Minibinder mutants against a Lactococcus petauri endonuclease

The target was an endonuclease from Lactococcus petauri, possibly a single domain of it.

Target sequence: MTQETWKKLDYYTSEKINCKIVGHFEVSNFGGCRYKNNNGVYRYIKPQVTSSEPRPRIDFLRSGVSWGDGKRHYVFLKRLVALAFIDNPDGLRNVGQYDKEPGNVNVDNLYWKN

Starting binder sequence: QTKRELFVEVLDKYADWEEDDYGNFTALFNFITEAERLAIEREISKILGVPVKLIPLPDPDPEDPNTRDYVLSINLDEALAQQ

Here is the predicted structure of the unmutated complex.
């Protein structure tokens, strides 16, 4: 059974967003998101989900992240995980999912693709 | 220019978007004015030949009352097949 691990993520990068994430923000290999304060206490961020029938579920993050431009950004949860855990030396644009479960953002289900 | 290329050009102009291996596009439109929303919906609907609506995301920014964020989730091949 793969153990949950956490990595600090300093930037969200995509074609439209190249923005620093302010503070000690971490993403887990299971799609968890959290902030660590100066006392080492974590605040966990619940991802938002759109369930606009008949459209597929989209997991995204908006509230609870501090962005370097002082704005609010909706970002893909799967892309947060991929940026934190999967090297992208070829600069591939998209984050693919091996299975068709849109809510499955475990790093083992993700890969960079064109 | 193909319909796919035209569709992607609209997304590139206005959105942060991803495509999966099954033809599903997910596009996040941040900081969109009402005029832009209407223009995007009209342009995409014209390209695809079907009515398209952007879904408003919750929690509008009270410090930016003139814009809102939206999502589009659509399978391009399925939309084109409905013509």
């Amino acid at each position: 059974m793969t153990q949950e691990t956490w990595k600090k993520l300093d930037y969200y990068t995509s074609e439209k967003i190249n923005c620093k994430i302010v503070g000690h923000f971490e993403v887990s290999n299971f799609g968890g998101c959290r902030y660590k304060n100066n006392n080492g206490v974590y605040r966990y961020i619940k991802p938002q989900v759109t369930s606009s029938e008949p459209r597929p579920r989209i997991d995204f993050l908006r509230s609870g992240v501090s962005w370097g431009d002082g704005k609010r950004h909706y970002v893909f949860l799967k892309r947060l995980v991929a940026l934190a855990f999967i090297d992208n030396p070829d600069g591939l644009r998209n984050v693919g999912q091996y299975d068709k479960e849109p809510g499955n953002v475990n790093v083992d289900n993700l890969y960079w693709k064109n | 220019q193909t319909k796919r290329e035209l569709f992607v050009e609209v997304l590139d102009k206005y959105a942060d978007w991803e495509e999966d291996d099954y033809g599903n596009f997910t596009a996040l439109f941040n900081f969109i004015t009402e005029a832009e929303r209407l223009a995007i919906e009209r342009e995409i609907s014209k390209i695809l030949g079907v009515p398209v609506k952007l879904i408003p995301l919750p929690d509008p920014d009270p410090e930016d009352p003139n814009t809102r964020d939206y999502v589009l989730s659509i399978n391009l091949d399925e939309a084109l097949a409905q013509q």

All structures and binding outcomes described here came from a prediction model, and none was measured.

The first mutant swapped Tyr14 to Val, in the binder's first helix, and Ala15 to Glu, in the following loop. It was predicted to impair binding severely. Both original residues had only grazed the target's Lys16, and the model could not place the mutant reliably, so contacts offered no explanation. The starting design remained the template, the best design so far and the basis for the next mutant.

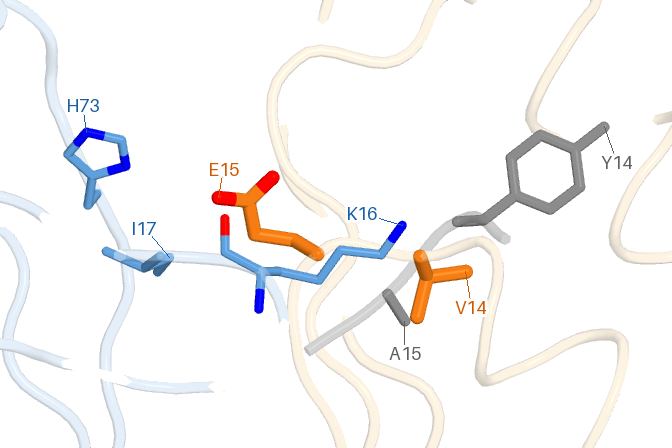
Tyr14 to Val and Ala15 to Glu laid onto the earlier pose, with old side chains gray, new ones orange and the target's Lys16, Ile17 and His73 blue. Dashes in these pictures mark polar contacts in a single prediction; a bond that most other predictions lack is treated as absent in the text.

With Asp12 to Arg in the first helix and Glu63 to Asp in a loop, computed binding went up. Arg12 kept the backbone hydrogen bond to the target's Lys16 and added packing and a salt bridge with its Glu15, although it also came near the target's like-charged Arg93. Position 63 made no lasting contact either way. The new charge pair was a plausible cause, but was not tested alone. This mutant became the template.

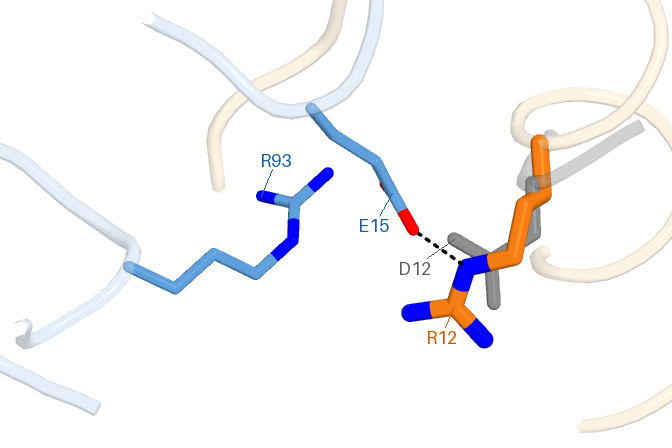
Asp12 to Arg, with the target's Glu15 and Arg93.

Ile55 to Val, in a binder loop, was predicted to be neutral. Neither side chain touched the target consistently, so removing a methyl group probably cost little. The template kept Ile55.

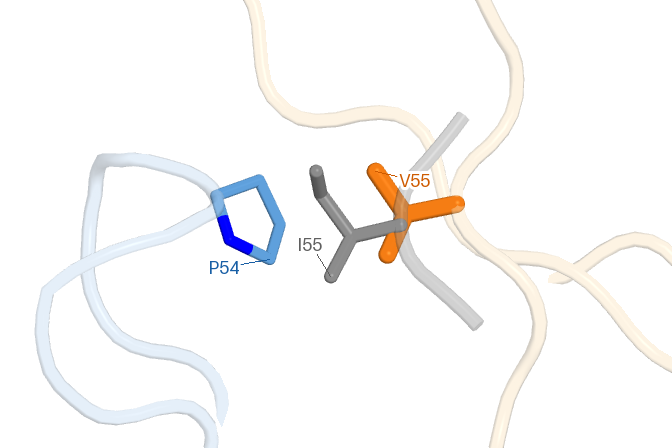
Ile55 to Val, with the target's Pro54.

Phe31 to His, on the second strand, made the binder more likely to bind, by the model. Phenylalanine had rested against the target's Arg72, whereas histidine hydrogen-bonded to that residue's backbone. A ring with polar nitrogens seemed to suit this exposed loop, even though binder Tyr22 lost a hydrogen bond to the target's Tyr98 backbone. His31 was carried forward.

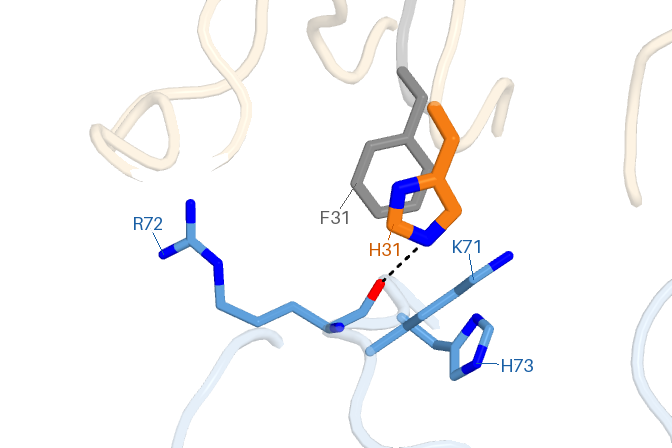
Phe31 to His, with the target's Lys71, Arg72 and His73.

Swapping Glu19 to Val on the first strand left computed binding about level. Glu19 had made backbone hydrogen bonds to the target's Asn94 and Lys113, while valine only brushed Lys113. The contacts did not explain why this loss was tolerated, and the swap was not kept.

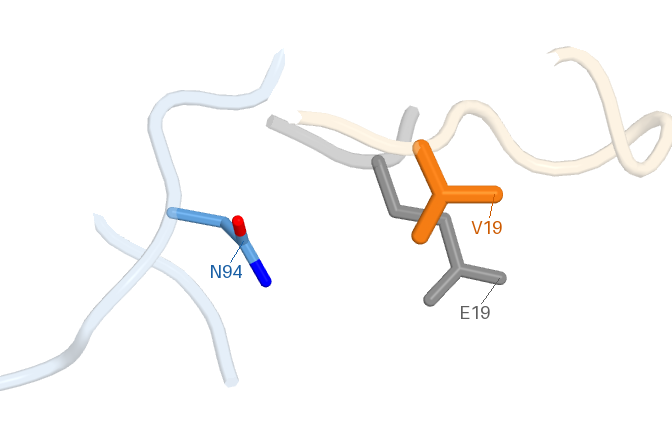
Glu19 to Val, with the target's Asn94.

Lys46 to Arg, in the second helix, made no appreciable difference to predicted binding. It preserved the positive charge at a position that stayed clear of the target. The template was unchanged.

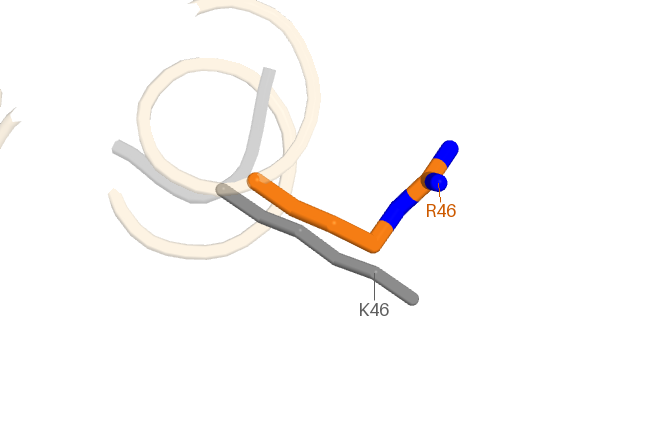
Lys46 to Arg, with no target residue close enough to draw.

Asp21 to Asn, in the loop after the first strand, was predicted to be deleterious. Asparagine still hydrogen-bonded to the target's Tyr111 and lay against its Lys113, but a neutral amide could not keep the salt bridge to that lysine. As the shapes are so similar, the lost charge was the likely cause. A new salt bridge from binder Glu78 to the target's Arg55 did not compensate, and Asp21 stayed.

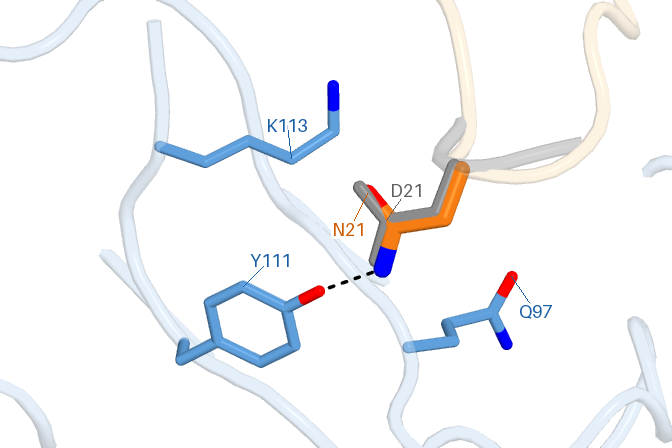
Asp21 to Asn, with the target's Gln97, Tyr111 and Lys113.

Tyr14 to Asn in the first helix, Asp16 to Leu on the first strand and Asp61 to His in a loop together sent computed binding sharply down. No trustworthy complex emerged. Tyr14 had been marginal to the interface, and Asp61 had leaned on the target's Arg72. Asp16 had hydrogen-bonded to the target's Ser14 and Lys16 backbone, which a leucine side chain cannot do. That made it a suspect without singling it out. All three swaps were dropped.

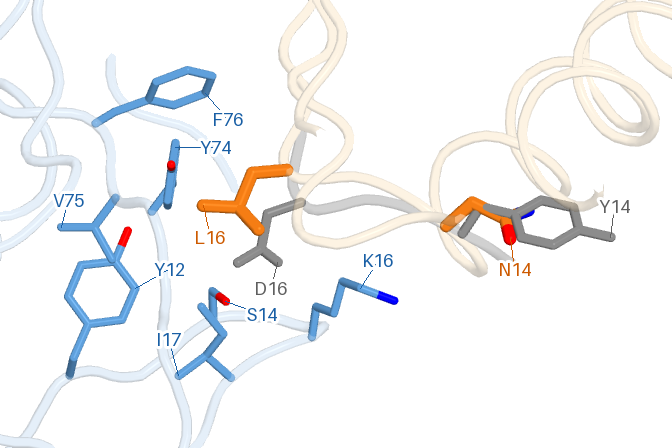
Tyr14 to Asn and Asp16 to Leu, with the target's Ser14, Lys16 and Ile17.

After Ser73 to Val on the third strand, the binder was about as likely to bind, by the model. Both small side chains sat against the target's Arg55, suggesting that the hydroxyl was dispensable in this template. Elsewhere, binder Glu18 traded packing for a salt bridge with the target's Lys78. Serine was retained.

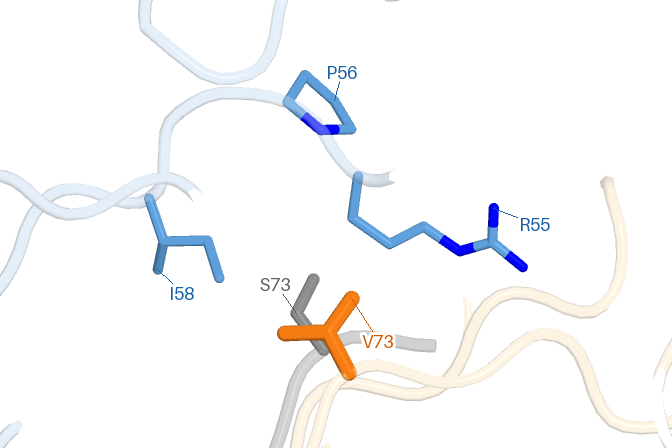
Ser73 to Val, with the target's Arg55, Pro56 and Ile58.

Another mutant combined Tyr14 to Asn in the first helix, Thr26 to Gly on the second strand and Asp69 to Thr on the third. It was predicted to improve binding. Position 14 still only skimmed the target's Lys16, position 69 still met its Tyr74, and Gly26 gave up most of threonine's packing against its Ile58 and Phe76. The gains lay elsewhere: binder Pro60 and Pro62 engaged the target's Arg72, and binder Val71 reached its Pro54. The binder may have settled slightly differently, but no single swap could be credited. All three entered the template, which also showed that Asn14 could be tolerated.

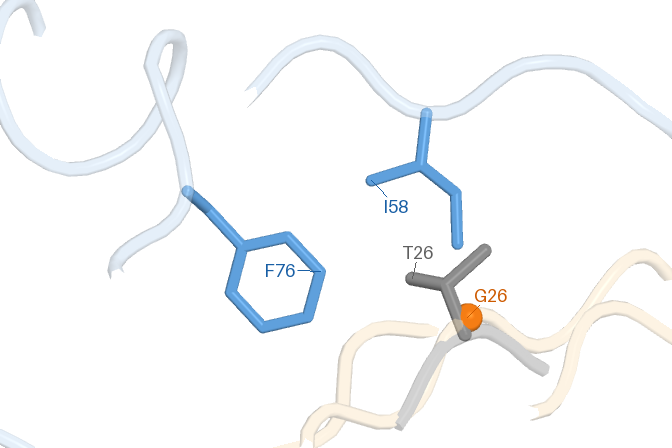
Thr26 to Gly, with the target's Ile58 and Phe76.

Computed binding went down when the loop residue Asp21 was swapped to Gln. The longer side chain stayed against the target's Lys113, but exchanged the hydrogen bond to its Tyr111 for one to its Gln97 backbone. With both amides faring worse, a negative charge near Lys113 appeared to be preferred. The swap was discarded.

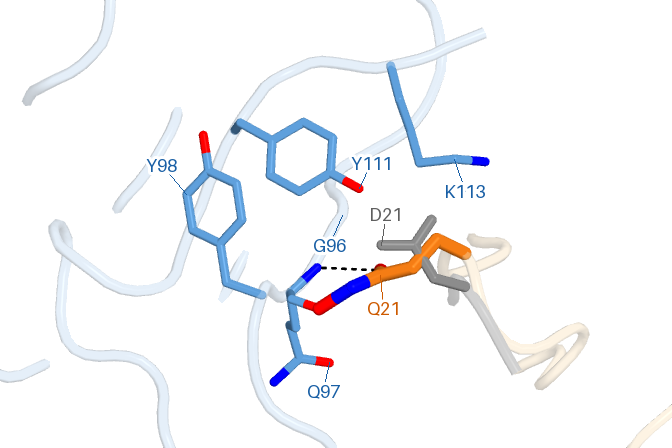
Asp21 to Gln, with the target's Gln97, Tyr111 and Lys113.

Asn30 to Gly on the second strand, paired with Ser73 to Asp on the third, was predicted to be strongly deleterious. Glycine lost asparagine's packing against the target's Tyr74 and its hydrogen bond to that backbone. Asp73 still touched the target's Pro56 and Ile58, but lacked the hydrogen bonds that Ser73 made in this template to the target's Arg55 and Pro56 backbone. Since valine had been tolerated earlier, a charge in this partly nonpolar spot or the loss of Asn30 could have been responsible. Neither swap was kept.

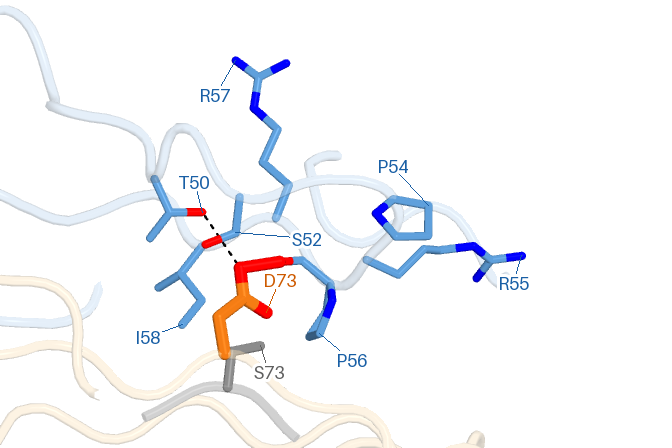
Ser73 to Asp, with the target's Pro54, Arg55, Pro56 and Ile58.

With Arg12 to Met and Lys13 to Pro in the first helix, plus Glu19 to Ile on the first strand, the binder was much less likely to bind, by the model. Met12 lost the salt bridge to the target's Glu15. Pro13 kept the backbone hydrogen bond to the target's Lys16, though proline can strain a helix. Ile19 lost the backbone bonds to the target's Asn94 and Lys113. The similar Val19 had been neutral, which pointed tentatively to the helix swaps. The template stood.

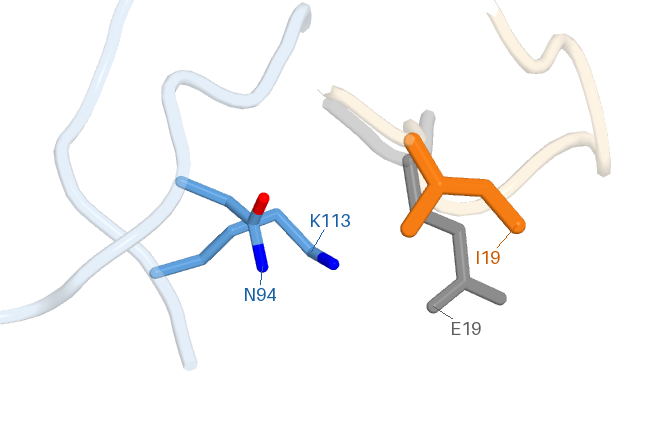
Glu19 to Ile, with the target's Asn94 and Lys113.

Leu57 to Asn, in the loop before the third strand, was predicted to impair binding. Leucine had nestled against the target's Phe60 and Tyr74. Asparagine gained a hydrogen bond to Tyr74 but lost Phe60, and binder residues 59 to 61 lost their bonds to the target's Arg72. The aromatic patch seemed to favor a hydrophobic partner, which may also have steadied the loop. Leu57 stayed.

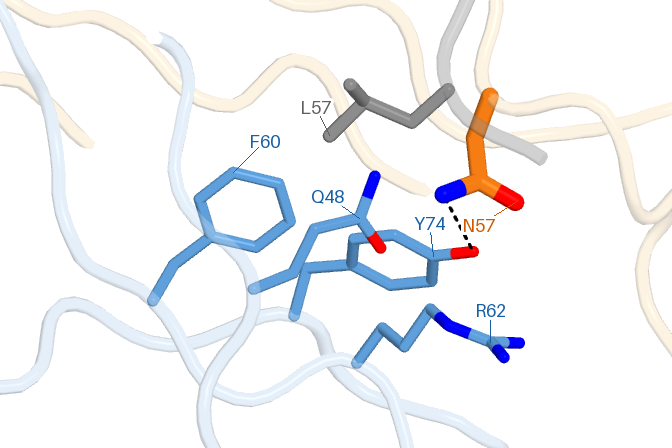
Leu57 to Asn, with the target's Phe60 and Tyr74.

Computed binding fell steeply for Asp16 to Leu on the first strand, Pro58 to Leu in a loop and Val71 to Trp on the third strand. The model found no dependable placement. Leu16 again removed the side chain that bonded to the target's Ser14 and Lys16, while tryptophan may have been too bulky where valine met the target's Thr50 and Pro54. Pro58 had made only glancing contacts. The effects could not be separated, and the mutant was set aside.

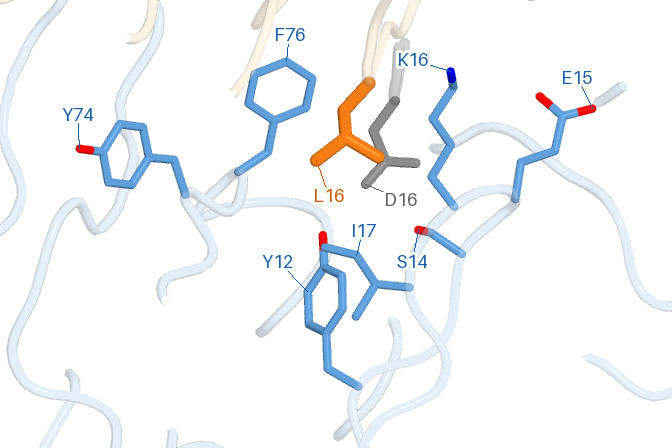
Asp16 to Leu, with the target's Ser14, Glu15, Lys16 and Ile17.

Pro58 to Met, in the loop before the third strand, was predicted to be beneficial. Both residues merely grazed the target's Arg62 and Tyr74, so the contacts did not account for the result. Replacing a rigid proline may have let the loop relax. This mutant became the template.

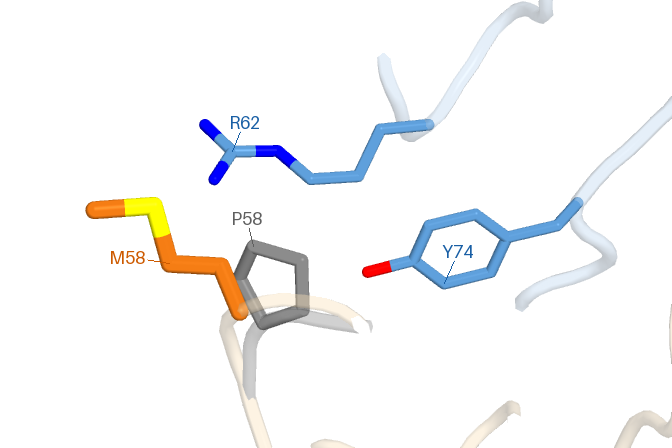
Pro58 to Met, with the target's Arg62 and Tyr74.

Ala15 to Tyr, just before the first strand, was predicted to impair binding greatly. Like alanine, tyrosine had only slight contact with the target's Lys16. Its binder neighbor Asp16, however, lost hydrogen bonds to the target's Glu15 and Lys16 backbone and contact with its Ile17. The large ring probably disturbed this turn, and crowding would also fit the earlier Glu15 mutant. Alanine was retained.

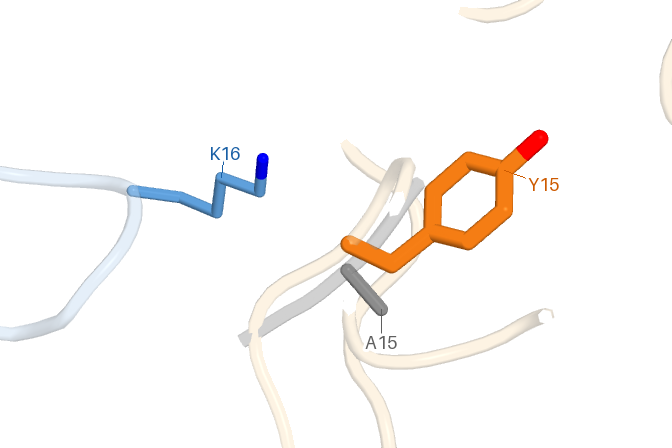
Ala15 to Tyr, with the target's Lys16.

Glu18 to Arg, on the first strand, made the binder less likely to bind, by the model. Glutamate had formed a salt bridge with the target's Arg79, hydrogen-bonded to its Val95 backbone and lain against its Phe76, Lys78 and Asn94. Arginine kept only the Phe76 packing and brought a positive charge close to Lys78. This basic site evidently suited an acid better, and the swap was not adopted.

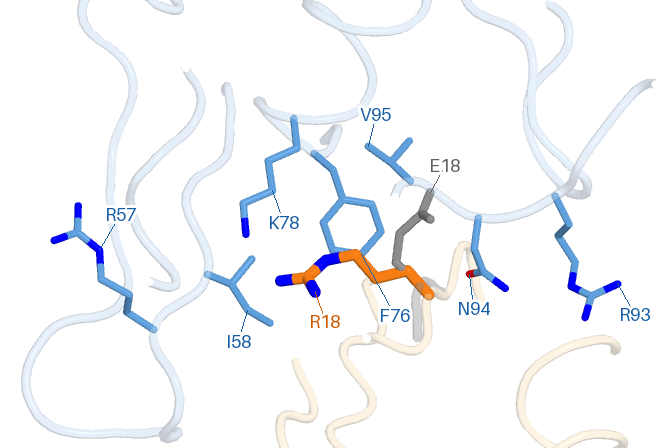
Glu18 to Arg, with the target's Phe76, Lys78, Asn94 and Val95.

The best design overall was the template produced by Pro58 to Met. It also carried Asp12 to Arg, Tyr14 to Asn, Thr26 to Gly, Phe31 to His, Glu63 to Asp and Asp69 to Thr. Its interface was modelled with confidence, and it was predicted to bind far better than the starting design.

Final binder sequence: QTKRELFVEVLRKNADWEEDDYGNFGALFNHITEAERLAIEREISKILGVPVKLIPLMDPDPDDPNTRTYVLSINLDEALAQQ

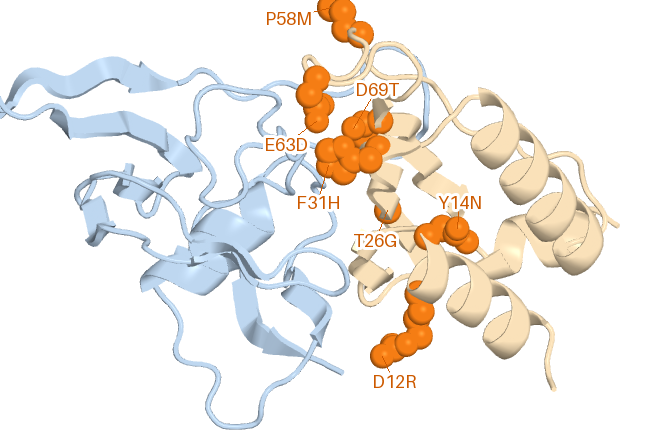
The whole final complex, with the target pale blue, the binder pale orange and side chains that differ from the start as orange spheres.

Overall, the predictions favored acidic binder residues along the first strand and its loop: Glu18 facing the target's Lys78 and Arg79, Asp21 facing its Tyr111 and Lys113, and probably Asp16 at its Ser14 and Lys16. They favored hydrophobic Leu57 against the target's Phe60 and Tyr74, beside the untested binder Leu28, and the polar ring of His31 at the target's Arg72 backbone. Met58 was preferred to proline for unclear reasons. Arg12 opposite the target's Glu15, Asn30 at its Tyr74 and compact, uncharged residues at binder positions 71 and 73 had weaker support, resting largely on combined swaps. Binder positions 19, 46 and 55 accepted the single swaps tried. The predictions argued against bulk at binder position 15, charge reversal at 18, neutral amides at 21 and a polar residue at 57.